Side-Chain Chemistry at the Surface of a Bacterial Response Regulatory Domain

A small helical protein that grips this target has to satisfy a mixed surface. Acidic and basic side chains sit close together, with greasy patches between them, so a charge that suits one spot may be repelled a few residues away. The target is a response regulatory domain-containing protein from bacteria, and the binder is a 68-residue minibinder. No laboratory test stands behind this account: the structures, and every effect on binding, are a model's predictions.

Target sequence: MSRDHRRESVLLVEDFPGAARQIVESIGREYDIVHMGAFDVARKLIEHIAFDHYIFDVDFPDTHAEWLHFIDESIELRVDPSYIAGKYYNYGNGLRLFDIVRQAWGNDVHVLFQSGSVWGSYEEAVKRLKPQCPNISFLGKYPFLQQPLHYFQLSLPGRTER

Starting binder sequence: MTEEEERNAERLRQLQQMVAEAEERVAKIRRLARRRTHERANPAAIEALLDTYLEQHRALLRKFRRRM

Folding the sequences together gives this model.
């Protein structure tokens, strides 16, 4: 096969379909981005596919089946998923998933953590990891969703001001 | 059409959209696995994951259709 130029790949773990669609539409203009809504399926992809970049929410369901039930219930009740999300979450799953990335691919992986939580425990956890894992960063979900491609590109490792 | 029938039609459209999006997602993963696969990748394990993933979406849609 001939050598072709290929887009870099991104694994997005995001449990809200509307947010995922916004991120995929924006970042997908320049990257091959794949979305998963749950820990178990994302873990299996990480173990088998070398993604170039990762974007993780911090809280989301453990299993794909739970994610599907979560979405189906929000549709049935006609509520924003945020009203029922707490029933389906395992809190800290984004950090657990990062441990899987580190075990499979080492400490230099690029991960952008994004969270809707204004409480700083997750941001502090990311800051404590940064000395060992220099290519990770944390961003609030609200600013990220306004310009996903822009903020994702700002988080890229090895960027130097000129 | 009754209000309940309109609600069911909308939920059906949303579930159908989810299946279509899952099919597109699976197709993209298959392309990535062929181009960016690590030497440790297990193609059979990836295909089993993707088959289960799609079936879960399709099963949800079938369950809803049986109630209509």
């Amino acid at each position: 096969m001939s050598r072709d130029h290929r887009r870099e790949s991104v694994l997005l773990v995001e449990d809200f379909p509307g947010a995922a669609r916004q991120i995929v539409e924006s970042i997908g203009r320049e990257y091959d981005i794949v979305h998963m809504g749950a820990f178990d399926v994302a873990r299996k992809l990480i173990e088998h596919i070398a993604f170039d970049h990762y974007i993780f929410d911090v809280d989301f369901p453990d299993t794909h089946a739970e994610w599907l039930h979560f979405i189906d219930e929000s549709i049935e009740l006609r509520v924003d998923p945020s009203y029922i999300a707490g029933k389906y979450y395992n809190y800290g799953n984004g950090l657990r998933l990062f441990d899987i990335v580190r075990q499979a691919w080492g400490n230099d992986v690029h991960v952008l953590f994004q969270s809707g939580s204004v409480w700083g425990s997750y941001e502090e956890a990311v800051k404590r990891l940064k000395p060992q894992c220099p290519n990770i960063s944390f961003l609030g979900k609200y600013p990220f969703l306004q310009q996903p491609l822009h903020y994702f590109q700002l988080s890229l490792p090895g960027r130097t001001e000129r | 059409m009754t209000e309940e029938e309109e609600r069911n039609a909308e939920r059906l459209r949303q579930l159908q959209q989810m299946v279509a999006e899952a099919e597109e997602r699976v197709a993209k993963i298959r392309r990535l696995a062929r181009r960016r696969t690590h030497e440790r990748a297990n193609p059979a394990a990836i295909e089993a994951l993707l088959d289960t993933y799609l079936e879960q979406h399709r099963a949800l849609l079938r369950k809803f259709r049986r109630r209509m």

On the target, Asp32, Asp72 and Glu76 offer negative charge, while Arg6, Arg7, Arg21 and Arg78 offer positive charge. Val34, Val41, Leu45, Trp67, Leu68 and Ile71 supply the greasy surface. The binder lays two helices, joined by a loop, across this site. Each step below tries one or more swaps on the best design so far, and only swaps that make a better design are carried forward.

1. The first step combines R7H, K28T and L49F. On binder helix 1, Arg7 lies against the target's Arg78, a like charge, and the Lys28 side chain hydrogen-bonds to the backbone of Ile33 while resting on Val34. On helix 2, Leu49 sits against Val41, Lys44 and Leu45. Once R7H, K28T and L49F are introduced, the binder becomes, by prediction, a tighter binder, and all three swaps are carried forward. His7 now hydrogen-bonds to Arg78 and to the backbone of Glu76, Thr28 keeps Val34, and Phe49 covers the same three residues as Leu49. Less charge repulsion at Arg78 may help, though the three effects cannot be separated.

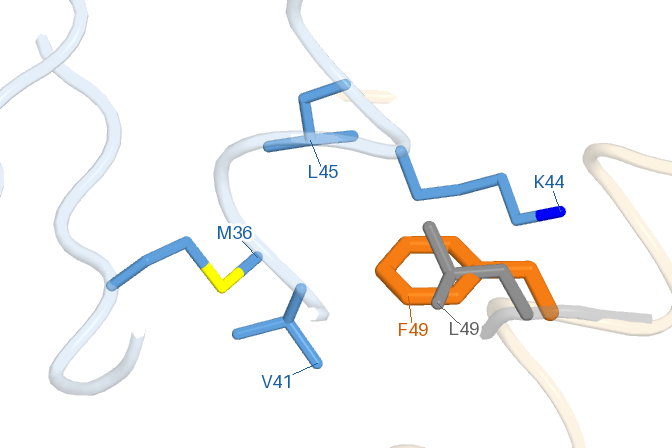
L49F on the binder (old side chain gray, new one orange) beside the target's Met36, Val41, Lys44 and Leu45 (blue). Here and below, any dashes link polar atoms that lie close in one sampled model; the text follows the consensus of the predictions, so the two can differ.

2. Next come R11H and R25N, both on helix 1. Arg11 forms salt bridges with Asp72 and Glu76 and lies against Ile75. The Arg25 side chain hydrogen-bonds to both the side chain and the backbone of His35. Due to R11H and R25N, the interaction is reinforced, according to the model, and both swaps join the best design so far. His11 hydrogen-bonds to Asp72 and still touches Ile75 and Glu76, while Asn25 keeps only the bond to the backbone of His35. On paper this is a loss of contacts, so the listed contacts do not explain the gain.

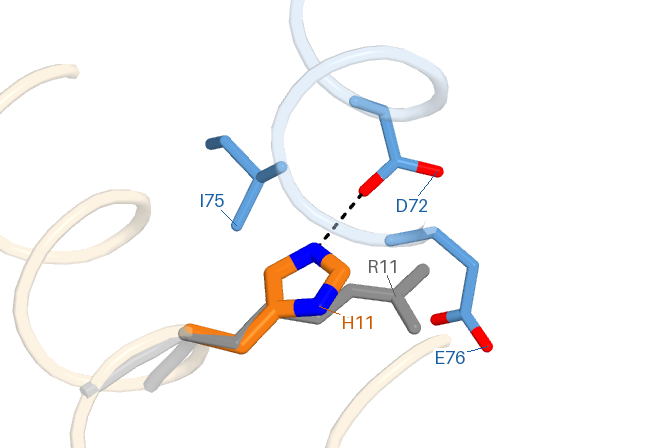
R11H on the binder, with the target's Asp72, Ile75 and Glu76.

3. This step tries H11Y, N25Q and H57F. His11 hydrogen-bonds to Asp72 and covers Ile75 and Glu76; the Asn25 side chain bonds to the backbone of His35; His57, on helix 2, hydrogen-bonds to His64 and lies over it and Leu68. The binder with H11Y, N25Q and H57F should bind the target less avidly than the best design so far, which therefore stays as it was. Tyr11 keeps Asp72 and Ile75 but leaves Glu76, Gln25 keeps its backbone bond, and Phe57 gives up its hydrogen bond while reaching Trp67. The larger side chains may fit less well, but no single swap can be blamed.

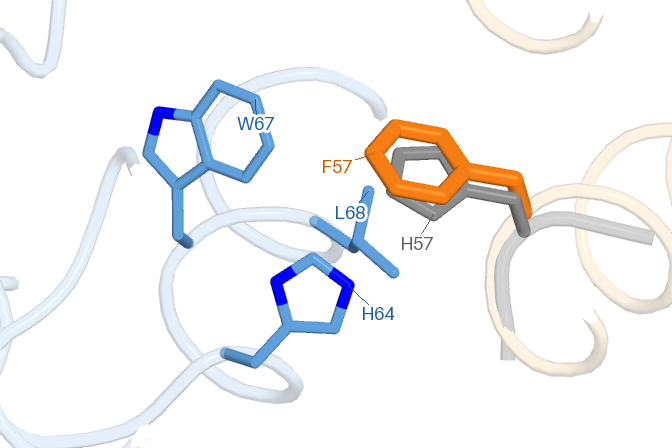
H57F on the binder, with the target's His64, Trp67 and Leu68.

4. Here the swaps are I29V and R31M, on helix 1. Ile29 fills the space against Val34 and Leu45, and Arg31 forms a salt bridge with Asp32. In the event of I29V and R31M, predicted affinity for the target will probably stay put, and neither swap is kept. Val29 holds both of its greasy neighbors, and Met31 still leans on Asp32 without the charge pairing. That salt bridge may be worth little here, perhaps because it is exposed to water.

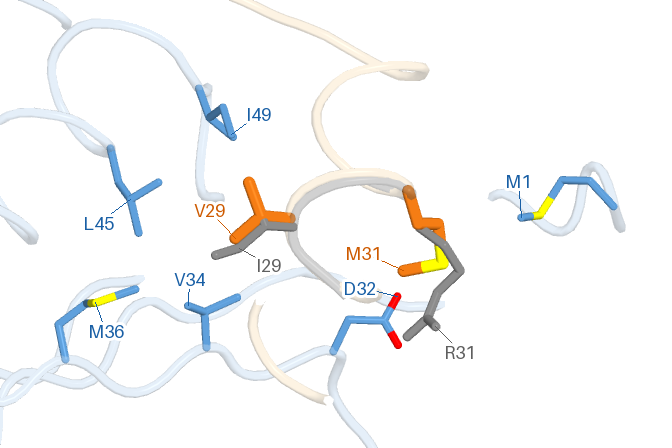
I29V and R31M on the binder, with the target's Met1, Asp32, Val34, Met36, Leu45 and Ile49.

5. Helix 2 receives H57V and R65Y. His57 bonds to His64 and covers Leu68, whereas Arg65 has no steady partner on the target. Once H57V and R65Y are introduced, the binder becomes neither a tighter nor a weaker binder in the model's estimate, so the best design so far is unchanged. Val57 keeps Leu68 only, Tyr65 finds nothing to hold, and the backbone of Tyr53 gains a hydrogen bond to His64. That new bond may offset the one lost at position 57.

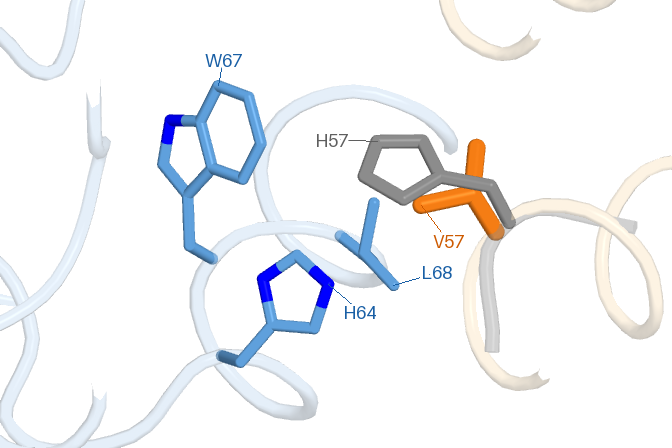
H57V on the binder, with the target's His64, Trp67 and Leu68.

6. This step pairs R36N with H57A. Arg36, in the loop, shares a backbone-to-backbone hydrogen bond with Ala50 and rests against it; His57 has its bond to His64 and its contact with Leu68. Due to R36N and H57A, the interaction is undisturbed, as far as the model can tell, and the swaps are dropped. Asn36 only grazes His48, Ile49 and Ala50, and Ala57 only grazes Leu68. The lost contacts seem to contribute little, although two opposing effects could also cancel.

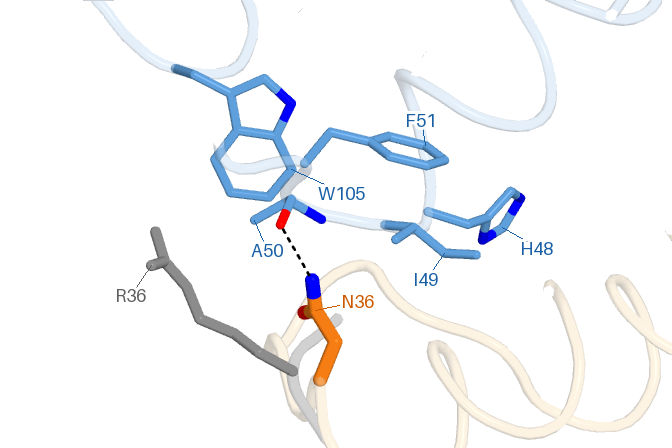
R36N on the binder, with the target's His48, Ile49, Ala50, Phe51 and Trp105.

7. Now E3M, E4L and Q56E are tried together. Glu3 and Glu4, near the start of helix 1, both form salt bridges with Arg78, and Gln56 on helix 2 lies against His64. The binder with E3M, E4L and Q56E should bind the target as avidly as the best design so far, which is retained. Met3 and Leu4 have no steady contact, while Glu56 stays on His64. Elsewhere, the binder's Arg67 picks up a salt bridge with Asp72, which may make up for some of the lost charge pairing.

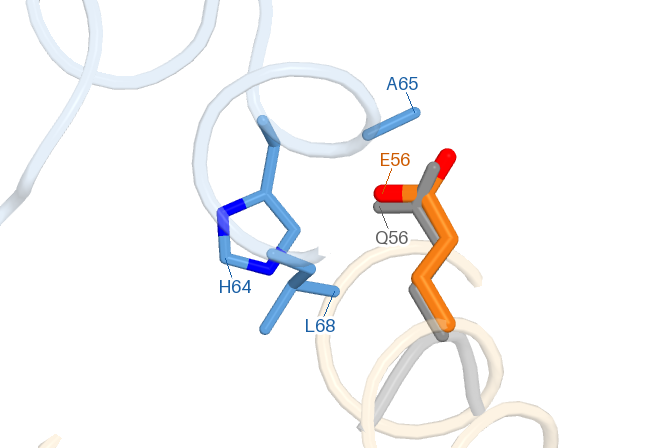
Q56E on the binder, with the target's His64, Ala65 and Leu68.

8. The swaps are E3D, H38L and R67G. Glu3 pairs with Arg78, and Arg67 near the end of helix 2 pairs with Glu76. In the loop, His38 shares a backbone-to-backbone hydrogen bond with His48 and lies against His48, Ala104 and Trp105. In the event of E3D, H38L and R67G, predicted affinity will probably stay put, and nothing is carried forward. Asp3 just reaches Arg78, and Leu38 and Gly67 have no steady contact. So many losses without a predicted penalty are not explained by the contacts.

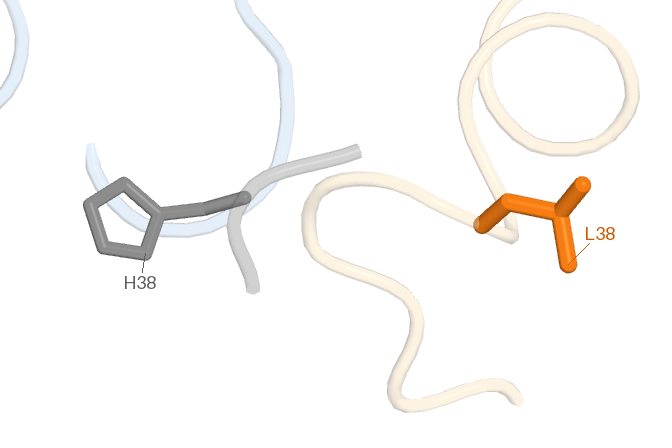
H38L on the binder, with the old binder laid onto the new pose and no target residue close enough to be drawn.

9. R31M returns, this time with A33G. Arg31 has its salt bridge with Asp32, and Ala33 makes only slight contact with Ile49. Once R31M and A33G are introduced, the binder becomes neither tighter nor weaker by prediction, and the best design so far stands. Met31 again lies against Asp32 without pairing its charge, and Gly33 touches Ile49 as lightly as before. As with the earlier R31M combination, the charge at position 31 looks dispensable.

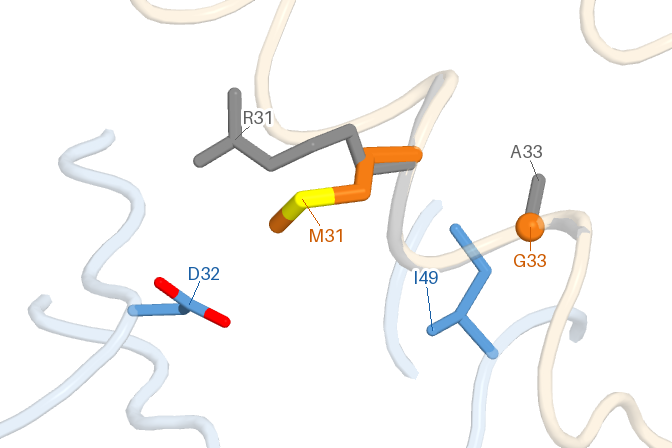
R31M and A33G on the binder, with the target's Asp32 and Ile49.

10. N25H and H38T come next. The Asn25 side chain bonds to the backbone of His35, while His38 is held by its backbone bond to His48 and its contacts with His48, Ala104 and Trp105. Due to N25H and H38T, the interaction is undisturbed in the model, and both swaps are set aside. His25 trades its hydrogen bond for contact with Val24, Val34 and His35, and Thr38 keeps only Trp105. The broader contact of His25 may balance what is lost.

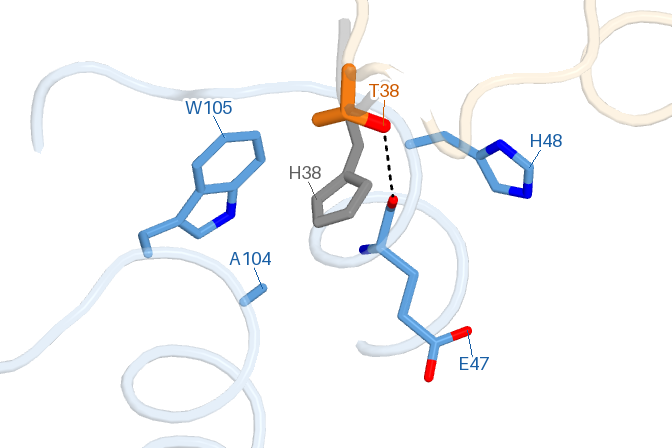
H38T on the binder, with the target's Glu47, His48, Ala104 and Trp105.

11. The loop takes R36Q and T37G, and helix 2 takes A45E. Arg36 has its backbone bond to Ala50, Thr37 brushes His48, Ile49, Ala50 and Trp105, and Ala45 brushes Lys44. The binder with R36Q, T37G and A45E should bind the target as avidly as the best design so far, which does not change. The Gln36 side chain bonds to the backbones of His48 and Ala50, Gly37 has no steady contact, and Glu45 merely skims His48. One polar anchor may simply be replacing another at position 36.

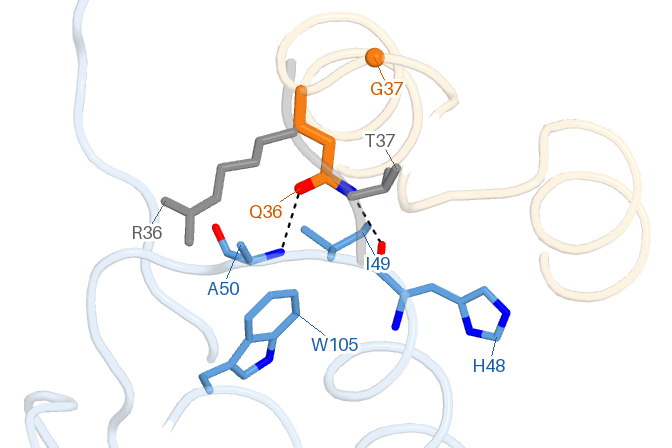
R36Q and T37G on the binder, with the target's His48, Ile49, Ala50 and Trp105.

12. A45E is tried again, now with N42E. Asn42 and Ala45 make only slight contact, with His48 and Lys44 respectively. In the event of N42E and A45E, predicted affinity will probably stay put, so neither is adopted. Glu45 now forms a salt bridge with Lys44 and a hydrogen bond to His48, while Glu42 still only skims His48. The new charge pair is sensible chemistry, but it may be too exposed to add much.

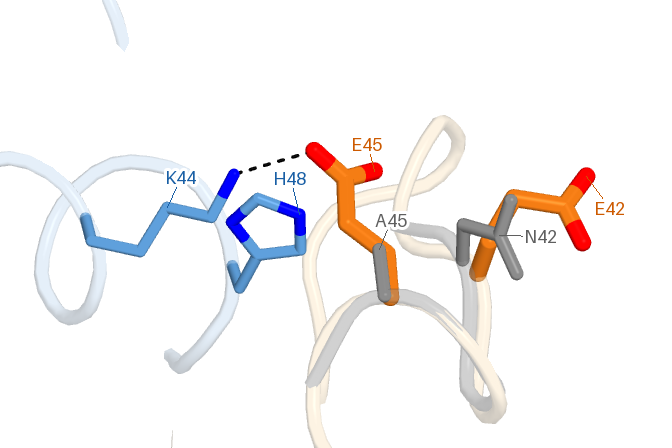
A45E and N42E on the binder, with the target's Lys44 and His48.

13. This step joins Q17N, L32Q and Y53F. Gln17 lies against Arg21, Leu32 against Ser9 and Phe51, and Tyr53 against Met36 and His64. Once Q17N, L32Q and Y53F are introduced, the binder becomes neither a tighter nor a weaker binder, the model predicts, and the swaps are not kept. Asn17 loses Arg21, Gln32 hydrogen-bonds to Ser9 and to the backbone of Ala50, and Phe53 keeps both neighbors. The unchanged contacts of Phe53 suggest that the ring matters more than the hydroxyl.

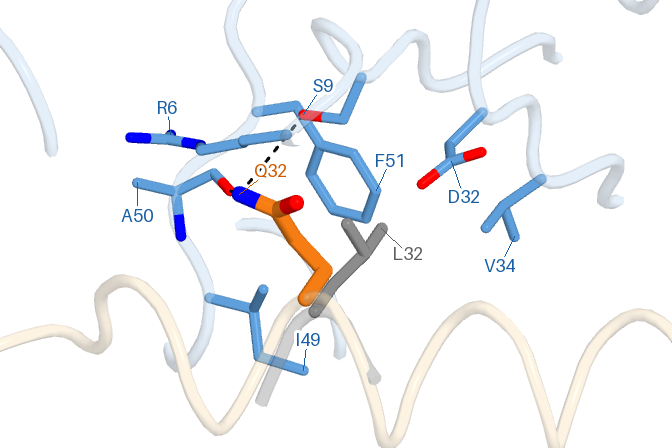
L32Q on the binder, with the target's Arg6, Ser9, Asp32, Val34, Ile49, Ala50 and Phe51.

14. L15F and R35N both fall on helix 1. Leu15 only grazes Asp72. Arg35 forms a salt bridge with Asp32, and its side chain bonds to the backbone of Arg7, though it also sits near the like charge of Arg6. Due to L15F and R35N, the interaction is undermined, by the model's reckoning, and the best design so far stays in place. Phe15 lies against Asp72, and Asn35 has no steady contact. A greasy ring on an acidic residue is a poor chemical match, which may contribute, but the pair leaves the cause open.

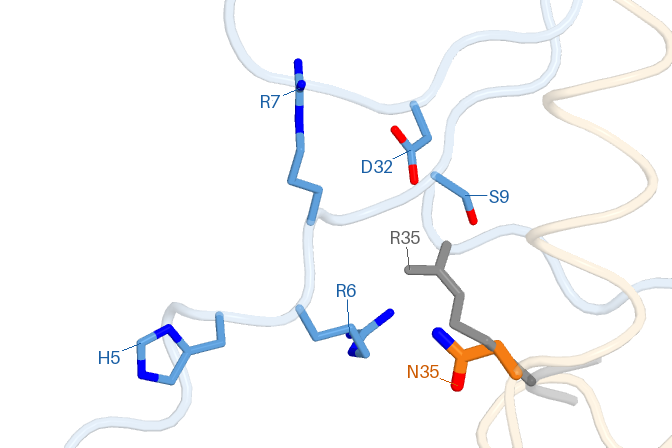
R35N on the binder, with the target's His5, Arg6, Arg7, Ser9 and Asp32.

15. Position 36 is revisited with R36L, alongside K63D. Arg36 has its backbone bond to Ala50, and Lys63 on helix 2 has no steady contact. The binder with R36L and K63D should bind the target as avidly as the best design so far, which remains unchanged. Leu36 moves onto Ile49, a greasy match that may offset the lost bond, and Asp63 still touches nothing steadily.

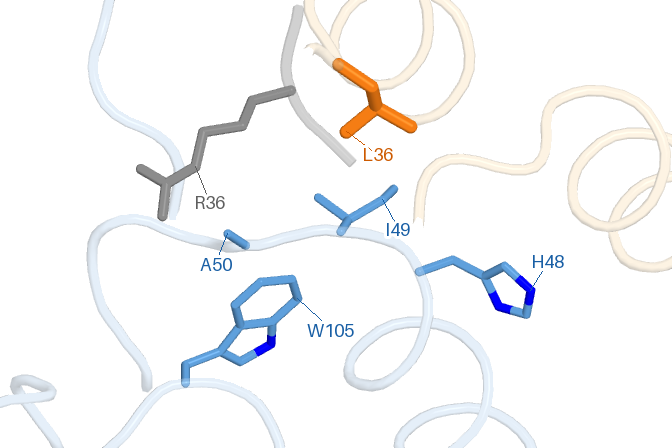
R36L on the binder, with the target's His48, Ile49, Ala50 and Trp105.

16. The last step takes R35A with R67V. Arg35 has its salt bridge with Asp32 and its bond to the backbone of Arg7, and Arg67 pairs with Glu76. In the event of R35A and R67V, predicted affinity will probably stay put, and neither swap is carried forward. Ala35 and Val67 have no steady contact. Losing the Arg35 contacts therefore need not be costly, so that loss alone is a weak explanation for the result of L15F with R35N.

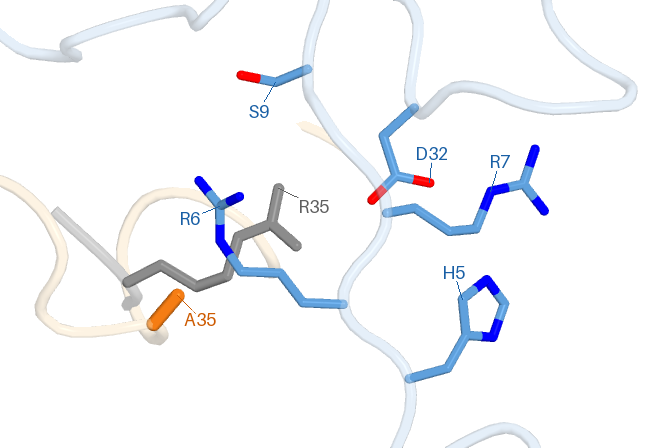
R35A on the binder, with the target's His5, Arg6, Arg7, Ser9 and Asp32.

The overall best is the design from the second step, carrying R7H, R11H, R25N, K28T and L49F. It is predicted to be far better than the starting binder.

Final binder sequence: MTEEEEHNAEHLRQLQQMVAEAEENVATIRRLARRRTHERANPAAIEAFLDTYLEQHRALLRKFRRRM

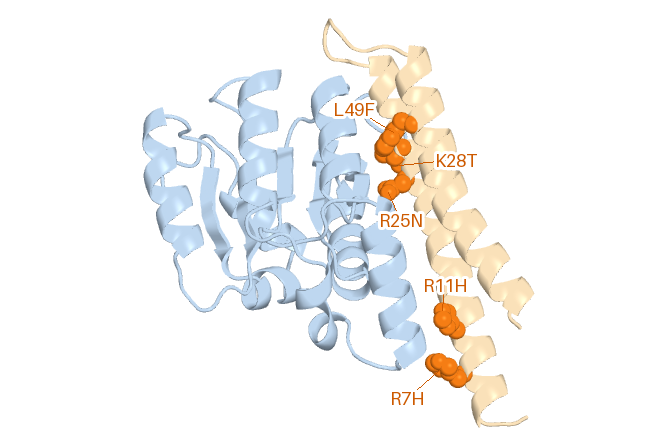
The whole final complex, with the target in pale blue, the binder in pale orange, and the side chains that differ from the start as orange spheres.

What does this target want from a binder? The predictions favor a helix 1 with fewer positive charges than the start: histidine at 7 and 11, near Arg78, Asp72 and Glu76, asparagine at 25 by His35, and threonine at 28 by Val34. These swaps arrived in groups, so their separate worth is unknown.

Greasy contact forms the other half of the interface. Position 49 carries phenylalanine over Val41 and Leu45, position 29 accepts isoleucine or valine, and position 53 accepts tyrosine or phenylalanine. Position 32 seems to tolerate glutamine as well as leucine.

Several charged or polar contacts look replaceable in the combinations tried: those of Glu3 and Glu4 with Arg78, Arg31 with Asp32, Arg67 with Glu76, and the loop contacts at 36 and 38. Position 57 tolerates valine or alanine in place of histidine.

The predictions advise caution with the group H11Y, N25Q and H57F, and with L15F beside R35N, though no single culprit is proven in either. The broader lesson is to avoid crowding Arg78 with more positive charge, to keep the greasy contacts filled, and not to assume that every added salt bridge will pay.